Designing a nanobody against a Bacteroidota/Chlorobiota toxin

The target is a toxin from the Bacteroidota/Chlorobiota group, possibly just one domain of it: MTYKFDVEKFLIDFKHKLKIFDIIFTDRDKNRNALLELGITPQQRLEYIKSLEVENYSSGPHKDTNDTNMPDYWVYGKEINSKEVYIKINFGTMNNPVICMSFHIAEYNLDYPLKGKKE

The starting nanobody, numbered sequentially along its chain, is: EVQLAESGGGLVEPGGSLRLSCAASGRIFSISLMGWGRQAPGKQRELVATIFSGGITNYVDSVKGRFTISRDNAKNTVYLQMNSLKPEDTAVYYCNAFASDSAGYLTQSWGQGTQVTVSS

Co-folded model of the target and the binder:
Amino acid sequence: MTYKFDVEKFLIDFKHKLKIFDIIFTDRDKNRNALLELGITPQQRLEYIKSLEVENYSSGPHKDTNDTNMPDYWVYGKEINSKEVYIKINFGTMNNPVICMSFHIAEYNLDYPLKGKKE
Amino acid sequence: EVQLAESGGGLVEPGGSLRLSCAASGRIFSISLMGWGRQAPGKQRELVATIFSGGITNYVDSVKGRFTISRDNAKNTVYLQMNSLKPEDTAVYYCNAFASDSAGYLTQSWGQGTQVTVSS
């Protein structure tokens, strides 16, 4: 079970590491097409990621079964231009950027277990 | 404008342990990352262990399982427990911090360094 406090701590550290070591975006067709479909620039995409808060949390942490050397990833959702956007991020490895693994229009509605949660 | 004060270095035999400490002082608005770098003779200084304010840690592969970084946010102090030391760990170890100033600019600060020598 993931508590609000756990999500808050991850986001604080993620944003700090982003500022120090920058961010990279995984090169996938869905991620490439998302900017065009949403009508946003790469800089706007970055600002949306920097704006993530606890209420955007959807699920995680999850083990990366495709790359066991990578840290766990976390799933968030955010409404951008009236579309629900699926965002998957991880902390990256030592001396390397944080990673946005996915940024695209959600194929299914996302759950937001911490949205509207008191305390 | 952040000052870093290190302690705990020394001479130790292979397999031994040392605990480094570093306290940050001065004009501190926030410290997002504290860590330890090291510089062996003829090499560039490299960060080897880091800890973020929320508790996430990173290590280079060569020290994983042997070094443990920890942080006391209330004291702005970082510690490095170094176990199973090897001759290749010999270096000057420097405390590192990334802190925001009053204008919000992020700056990196380094301490003066403490020598760790692992020799039989």
């Amino acid at each position: 079970m993931t508590y609000k406090f756990d999500v808050e701590k991850f986001l604080i550290d993620f944003k700090h590491k982003l500022k120090i070591f920058d961010i990279i975006f995984t090169d996938r067709d869905k991620n490439r097409n998302a900017l065009l479909e949403l009508g946003i620039t790469p800089q706007q995409r970055l600002e949306y990621i920097k704006s993530l808060e606890v209420e955007n949390y959807s699920s995680g942490p999850h083990k990366d079964t495709n790359d066991t050397n990578m840290p766990d990833y976390w799933v968030y959702g955010k409404e951008i231009n009236s579309k629900e956007v699926y965002i998957k991020i991880n902390f990256g490895t030592m001396n390397n950027p944080v990673i946005c693994m996915s940024f695209h229009i959600a194929e299914y509605n996302l759950d937001y277990p911490l949205k509207g949660k008191k305390e | 404008e952040v000052q870093l004060a290190e302690s705990g270095g020394g001479l130790v035999e292979p397999g031994g342990s040392l605990r480094l400490s570093c306290a940050a002082s001065g004009r501190i608005f926030s410290i997002s990352l504290m860590g330890w770098g090291r510089q062996a003779p003829g090499k560039q200084r490299e960060l080897v262990a880091t800890i973020f304010s929320g508790g996430i840690t990173n290590y280079v592969d060569s020290v994983k399982g042997r070094f443990t970084i920890s942080r006391d946010n209330a004291k702005n102090t970082v510690y490095l427990q170094m176990n199973s030391l090897k001759p290749e760990d010999t270096a000057v170890y420097y405390c590192n911090a990334f802190a925001s100033d009053s204008a919000g600019y992020l700056t990196q600060s380094w301490g003066q360094g403490t020598q760790v020598t692992v020799s039989s």

Every structure and binding effect described here is computed, not measured.

The first variant combines Ser53→Pro in CDR2 with Phe98→Asp in CDR3, and the model says it greatly weakens the interface. Originally, Ser53 grazes the target's Ile12, Asp13 and His16, while Phe98 packs against Ile20 of the same helix. The variant has no reliable pose. Proline restricts the backbone and aspartate is a poor partner for a hydrophobic side chain, so either could be responsible. The starting sequence remains the working design, the best so far and the base for each new variant.

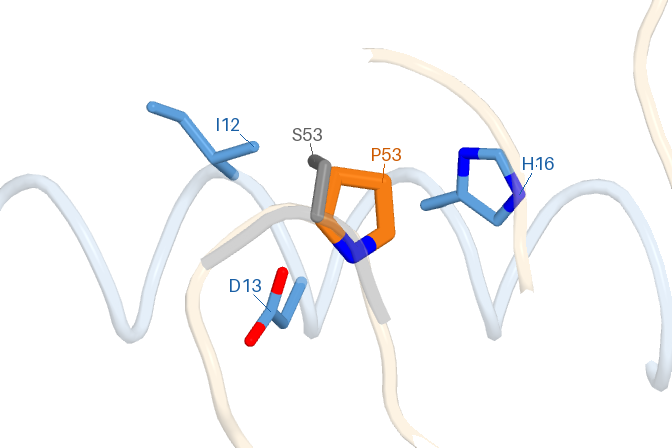
Ser53→Pro is shown near Ile12, Asp13 and His16, with the old side chain in gray, the new one in orange and target residues in blue. Throughout, dashed lines are the polar contacts of just the one model drawn; the discussion ignores those that don't recur across predictions.

With Ser32→Phe in CDR1 and Gly54→Ser in CDR2, predicted binding is far worse than that of the working design. Ser32 rests against the target's His16, and the Gly54 backbone hydrogen-bonds to its Asp13. The model cannot place the variant with confidence. Glycine allows backbone angles that other residues resist, so serine may distort the loop, although the added ring could also crowd the helix.

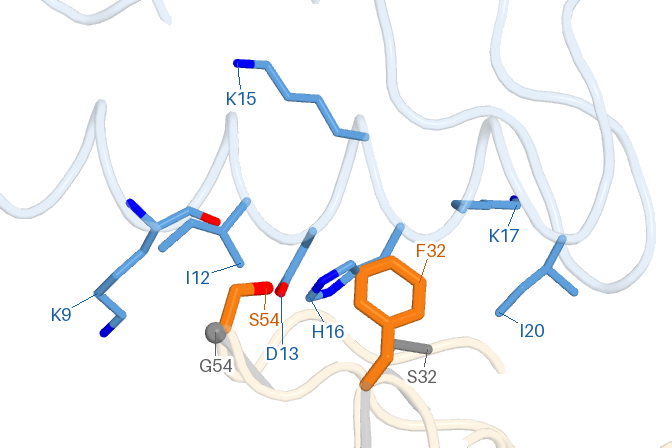
Ser32→Phe and Gly54→Ser are laid onto the earlier pose, near target residues including Asp13 and His16.

For Ser32→Tyr with Phe98→Ile, the prediction in brief is much worse. The original residues meet the target's His16 and Ile20 respectively, and again no dependable pose emerges after the change. Isoleucine is hydrophobic but lacks the reach and flat face of phenylalanine. Both aromatic substitutions at position 32 come with a second change, so neither proves that a ring is unwelcome there.

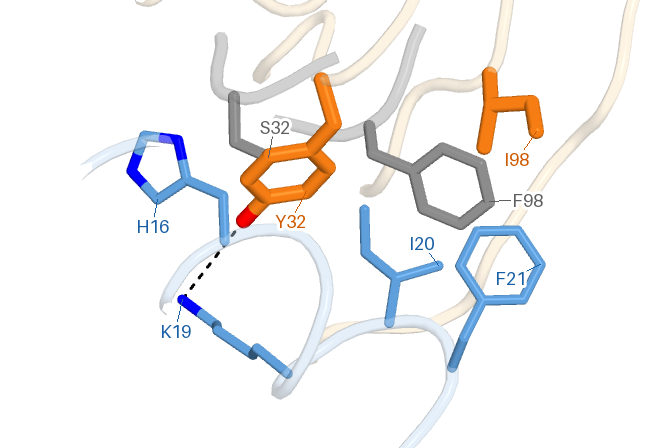
Ser32→Tyr and Phe98→Ile are shown with the target's His16, Lys19, Ile20 and Phe21.

From what the model says, Tyr59→Asn in CDR2 likely diminishes binding a great deal. Tyr59 only brushes the target's Met94, yet replacing it leaves the docking uncertain. So light a contact does not explain the result. The ring may instead support the nanobody's own structure in a way a small polar amide cannot.

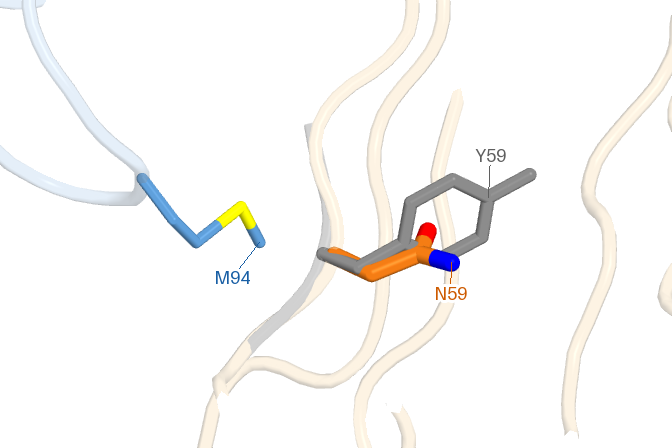
Tyr59→Asn is laid onto the earlier pose beside the target's Met94.

After Ile56→Thr in CDR2 and Phe98→Leu, the predicted affinity is much lower. Ile56 packs against the target's Phe10, Asp13 and Phe91, and its backbone hydrogen-bonds to Asp13. The variant yields no trustworthy complex. Threonine keeps the branched shape but brings a hydroxyl to a largely aromatic patch, while leucine removes the ring that meets the target's Ile20. Both changes plausibly cost packing.

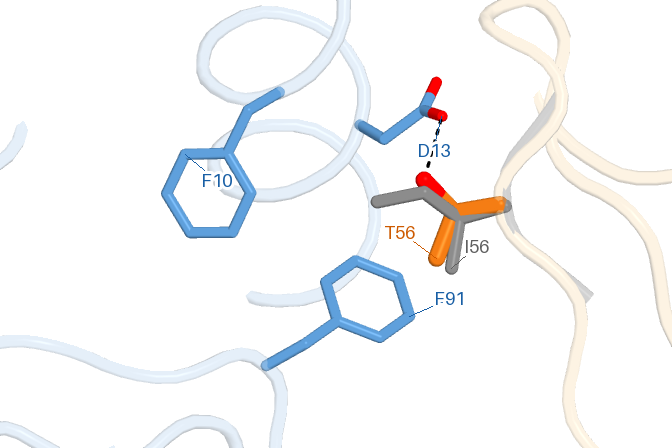
Ile56→Thr is shown with the target's Phe10, Asp13 and Phe91.

The model says that Phe52→Glu in CDR2, together with Ile56→Thr, severely weakens the interface. Phe52 normally lies across the target's Asp13, His16 and Lys17 and also reaches Phe91, bridging the helix and a loop. No convincing pose remains. Glutamate could in principle pair with Lys17, but it gives up the ring and brings negative charge near Asp13. The accompanying threonine prevents a clean verdict on it.

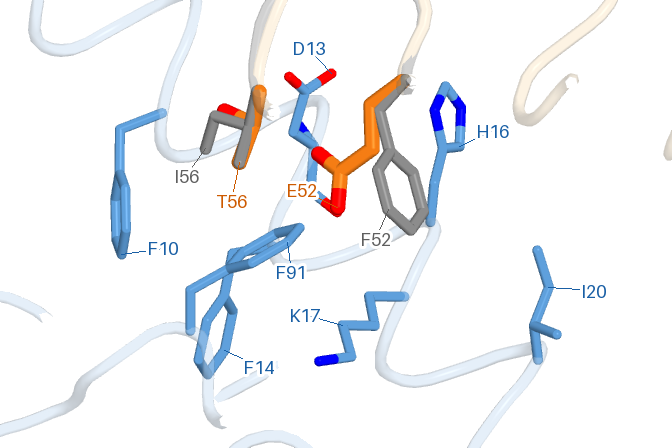
Phe52→Glu and Ile56→Thr are laid onto the earlier pose, near target residues including Phe10, Asp13, Lys17 and Phe91.

With Tyr59→Phe alone, predicted binding is better than that of the working design. Both residues just skim the target's Met94, so the contacts offer no explanation. Set beside the asparagine variant, the result suggests that the ring is useful and the hydroxyl dispensable. Phe59 joins the working design.

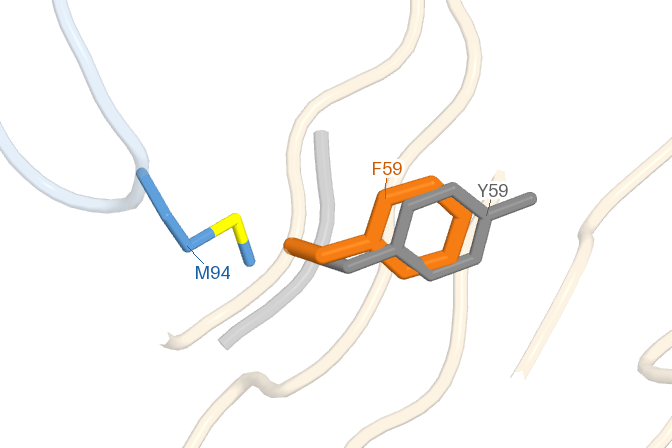
Tyr59→Phe is shown beside the target's Met94.

The computed verdict on Ser53→Asp is far worse. Serine sits lightly against the target's Ile12, Asp13 and His16, whereas aspartate makes no lasting contact and the whole pose shifts. The binder's Asn58 loses its hydrogen bond to the target's Lys17, and the binder's Gly104 and Leu106 lose their backbone hydrogen bond and packing, respectively, with Lys19. Repulsion from Asp13 is a reasonable inference. Even a peripheral position can upset distant contacts.

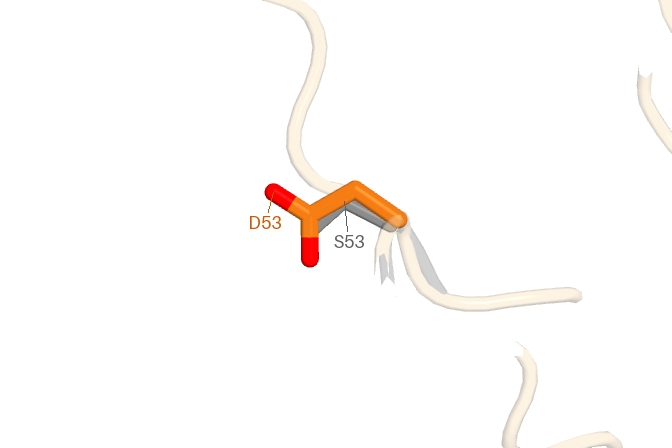
Ser53→Asp is shown with the old binder laid onto the new pose and no target residue close enough to draw.

Going by the model, Phe98→Gly likely diminishes binding sharply. Phenylalanine packs against the target's Ile20, while glycine, with no side chain, keeps no consistent contact. This substitution stands alone, so it ties the loss to position 98. Lost hydrophobic packing is the likely cause, perhaps with added loop flexibility, and the aspartate, isoleucine and leucine variants are consistent with a need for the ring.

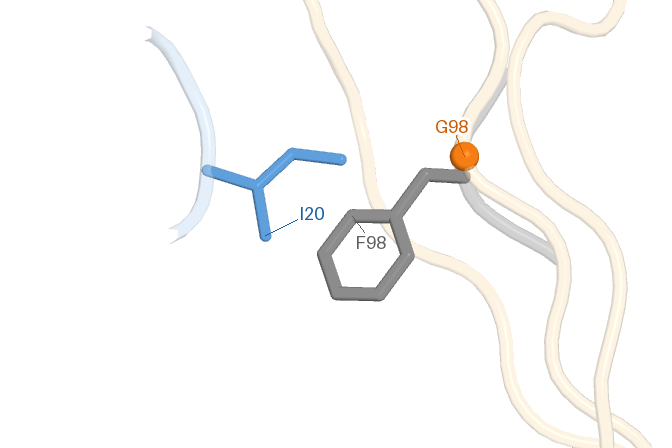
Phe98→Gly is shown beside the target's Ile20.

After Phe52→Leu and the CDR3 substitution Gly104→Pro, the expected affinity is far lower. The working design uses Phe52 to span the target's helix and Phe91, and the Gly104 backbone to hydrogen-bond with its Lys19. The variant finds no secure placement. Leucine offers less flat surface, and proline both stiffens the backbone and removes its amide hydrogen, so either could disturb the fit.

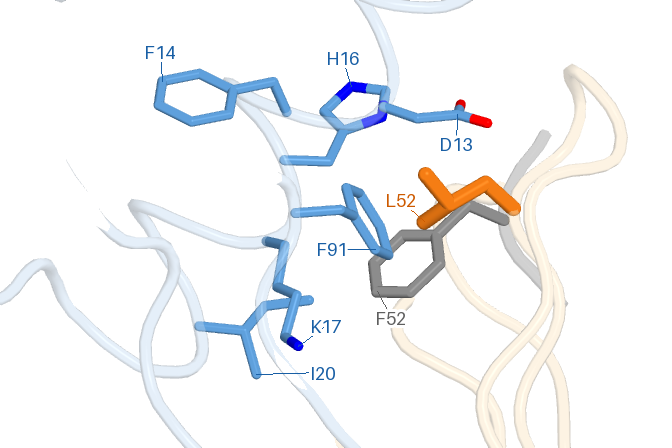
Phe52→Leu is laid onto the earlier pose, near target residues including Asp13, His16, Lys17 and Phe91.

The model says that Thr50→Leu in CDR2, paired with Phe52→Met, weakens the interface considerably. Thr50 packs against the target's Met94, close to where Phe52 meets Phe91. Although both replacements are hydrophobic, the resulting pose is too uncertain to read contacts from. This surface seems to need a particular shape as well as nonpolar character.

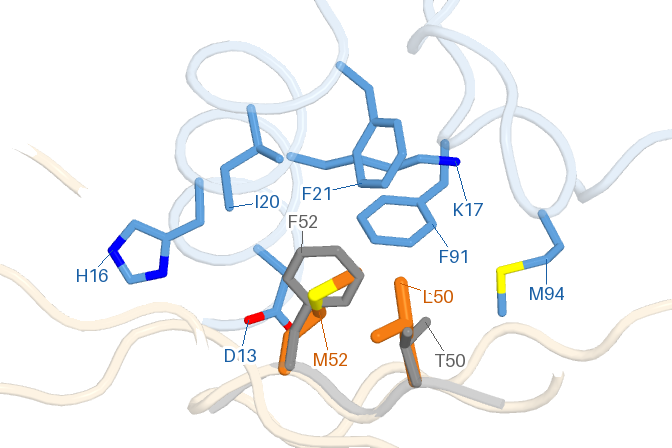
Phe52→Met and Thr50→Leu are shown with target residues including His16, Lys17, Phe91 and Met94.

With Ser32→Leu and Ser53→Tyr, modelled binding is better than that of the working design. Leu32 keeps the contact with the target's His16 and extends to Ile20, a natural partner for an aliphatic side chain. Tyr53, like the serine before it, only grazes the target's Ile12, Asp13 and His16. The extra packing may explain the gain, but the two substitutions cannot be credited separately. Both are carried forward.

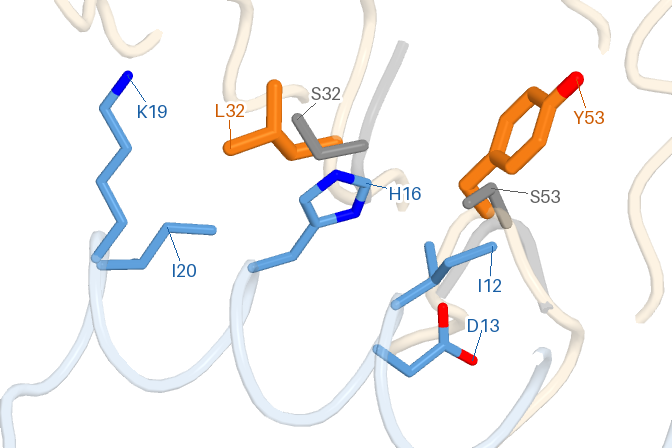
Ser32→Leu and Ser53→Tyr are shown with the target's Ile12, Asp13, His16, Lys19 and Ile20.

Summed up, Tyr53→Arg with the CDR2 substitution Asn58→Pro is predicted to be much worse. Tyr53 lies at the edge of the target's helix, while Asn58 hydrogen-bonds to its Lys17 and packs against Phe91 and Met94. The model settles on no clear pose for the variant. Arginine might seem a good partner for the target's Asp13, but proline may deform the binder's backbone enough to hide any benefit.

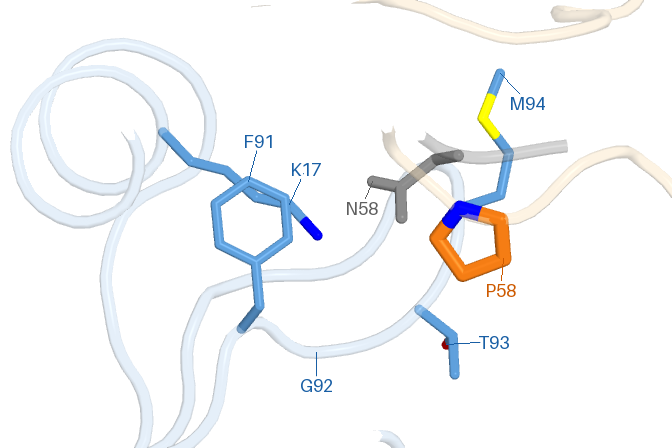
Asn58→Pro is laid onto the earlier pose with the target's Lys17, Phe91, Gly92, Thr93 and Met94.

By the model's account, Thr50→Val with the CDR2 substitution Gly55→Val likely diminishes binding. Val50 still packs against the target's Met94, and Val55 retains the backbone hydrogen bond to its Asp13, so the contacts do not reveal the cause. Valine closely matches threonine in shape but is far more constrained than glycine, which makes strain at position 55 a possibility.

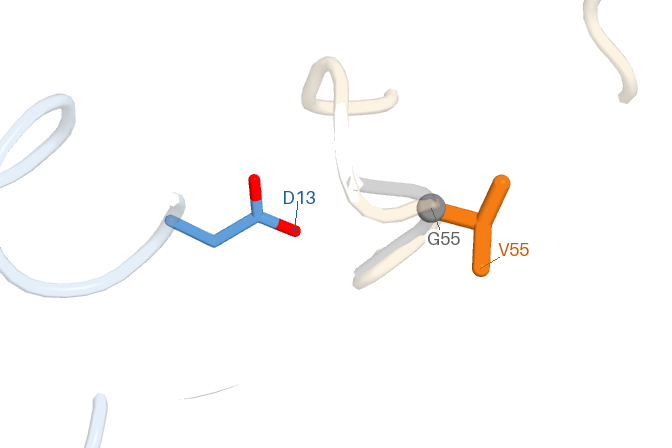
Gly55→Val is shown beside the target's Asp13.

After Leu33→Ala in CDR1 and Phe52→Tyr, the computed affinity is much lower. Leu33 packs against the target's Ile20, and Phe52 against its Asp13, His16, Lys17 and Phe91. The variant cannot be docked reliably. Alanine probably leaves a gap beside Ile20, and tyrosine may bury a hydroxyl with no partner. Keeping a ring at position 52 is not enough in this combination.

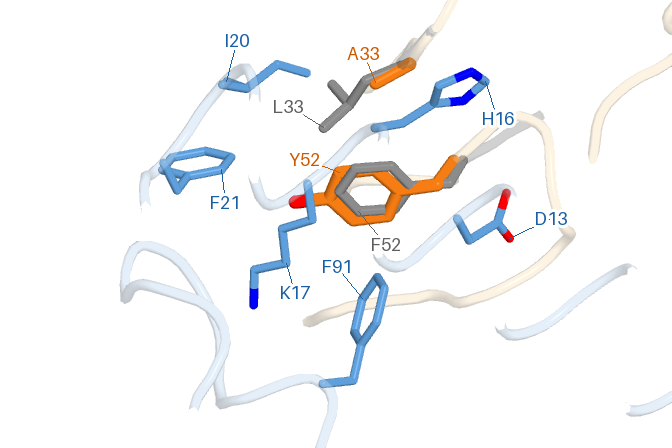
Phe52→Tyr and Leu33→Ala are laid onto the earlier pose, near target residues including His16, Lys17, Ile20 and Phe91.

The model says that Leu32→Asn with Phe59→Ile greatly weakens the interface. Asn32 still packs against the target's His16 and Ile20 and even adds a hydrogen bond to His16, while Ile59 brushes Met94 as phenylalanine does. However, the binder's Asn58 loses its hydrogen bond to the target's Lys17 and its packing against Phe91. This fits the idea that a ring at position 59 steadies its neighbors, though a polar residue at position 32 may also contribute.

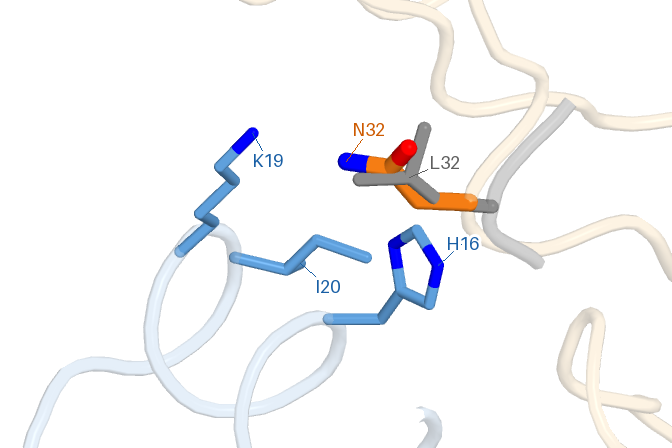
Leu32→Asn is shown with the target's His16, Lys19 and Ile20.

With Leu33→Trp and Phe52→Trp, predicted binding is far worse than that of the working design. Trp52 keeps the phenylalanine's contacts and also reaches the target's Ile20 and Phe21, and the binder's Asn58 gains a hydrogen bond to the backbone of the target's Gly92. Trp33, though, only skims Ile20, where leucine packs properly. The two large rings may compete for the same space. Additional contacts need not mean a better fit.

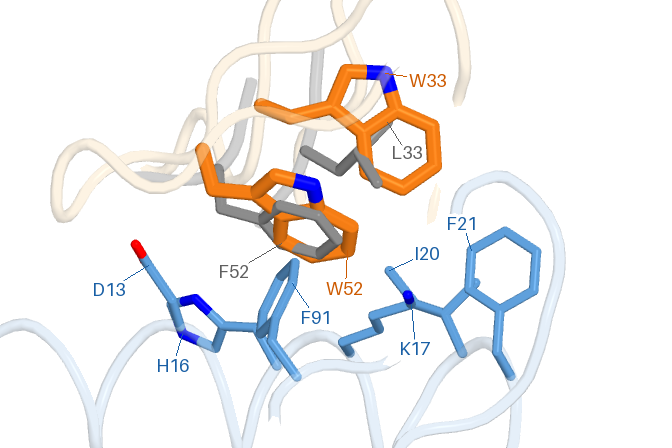
Phe52→Trp and Leu33→Trp are shown with the target's Asp13, His16, Lys17, Ile20, Phe21 and Phe91.

In a word, the prediction for Leu33→Met with Asn58→Asp is better. The longer, flexible Met33 keeps the contact with the target's Ile20 and also reaches Phe21. Asp58 gives up asparagine's hydrogen bond to the target's Lys17 and its packing against Phe91, but stays against Met94 and hydrogen-bonds to that residue's backbone. Despite the opposite charges, no salt bridge to Lys17 appears. Either substitution could supply the gain, and both enter the working design.

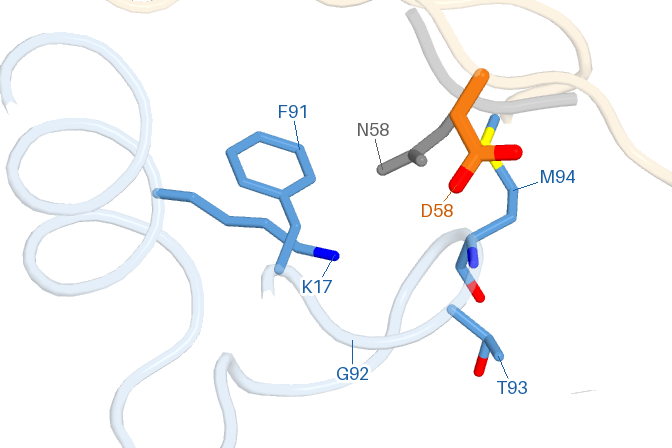
Asn58→Asp is shown with the target's Lys17, Phe91, Gly92, Thr93 and Met94.

From what the model says, Thr50→Ile with Asp58→Met likely has little effect on binding. Ile50 packs against the target's Met94 as threonine does. Met58 trades the hydrogen bond to the Met94 backbone for broader packing across the target's Phe91, Thr93 and Met94, while the binder's Tyr53 loses the packing it makes with His16 in the working design. Gains and losses may roughly cancel, and neither substitution is kept.

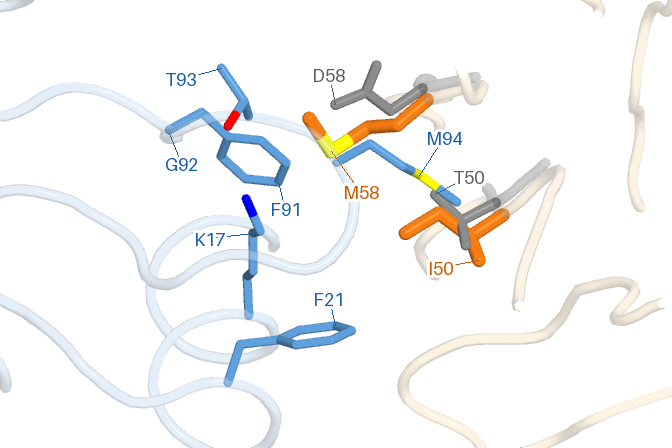
Asp58→Met and Thr50→Ile are shown with target residues including Phe91, Thr93 and Met94.

The best design overall carries Ser32→Leu, Leu33→Met, Ser53→Tyr, Asn58→Asp and Tyr59→Phe. It has a confidently modelled interface and is predicted to bind far better than the starting nanobody.

Its sequence is: EVQLAESGGGLVEPGGSLRLSCAASGRIFSILMMGWGRQAPGKQRELVATIFYGGITDFVDSVKGRFTISRDNAKNTVYLQMNSLKPEDTAVYYCNAFASDSAGYLTQSWGQGTQVTVSS

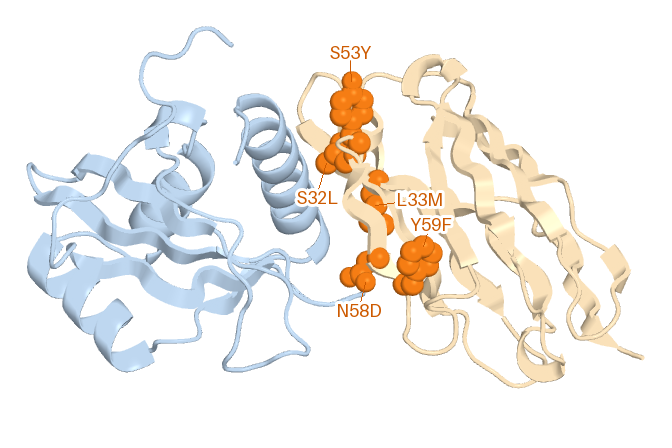
The final complex is shown with the target in pale blue, the binder in pale orange and the side chains that differ from the start as orange spheres.

For this target, the predictions favor a binder that covers the helix from Phe10 to Phe21 and the loop from Phe91 to Asn95. The binder's Phe52 and Ile56 bridge the two, and every variant replacing either fares much worse, though always alongside another change. The backbones of the binder's Gly54, Gly55 and Ile56 hydrogen-bond to the target's Asp13, and the glycines appear best left alone. The binder's Gly104 and framework residue Leu47 add backbone hydrogen bonds to the target's Lys19 and Asn95 respectively.

Around the target's His16, Lys19, Ile20 and Phe21, the predictions favor well-fitted hydrophobic side chains on the binder: Phe98 and Leu106 from CDR3, the medium-sized Leu32 and Met33 from CDR1, and Tyr53 at the edge. Near the target's Met94 there is more latitude. Binder position 50 accepts threonine or isoleucine, and position 58 accepts hydrogen-bonding aspartate or nonpolar methionine, in the pairings tried. Position 59 does best with phenylalanine despite hardly meeting the target.

The clearest things to avoid, each predicted to be costly on its own, are aspartate at binder position 53, glycine at 98 and asparagine at 59. With less certainty, because the evidence comes from paired substitutions, the predictions also discourage prolines in the contacting loops, aromatic rings at position 32, and either alanine or tryptophan at position 33.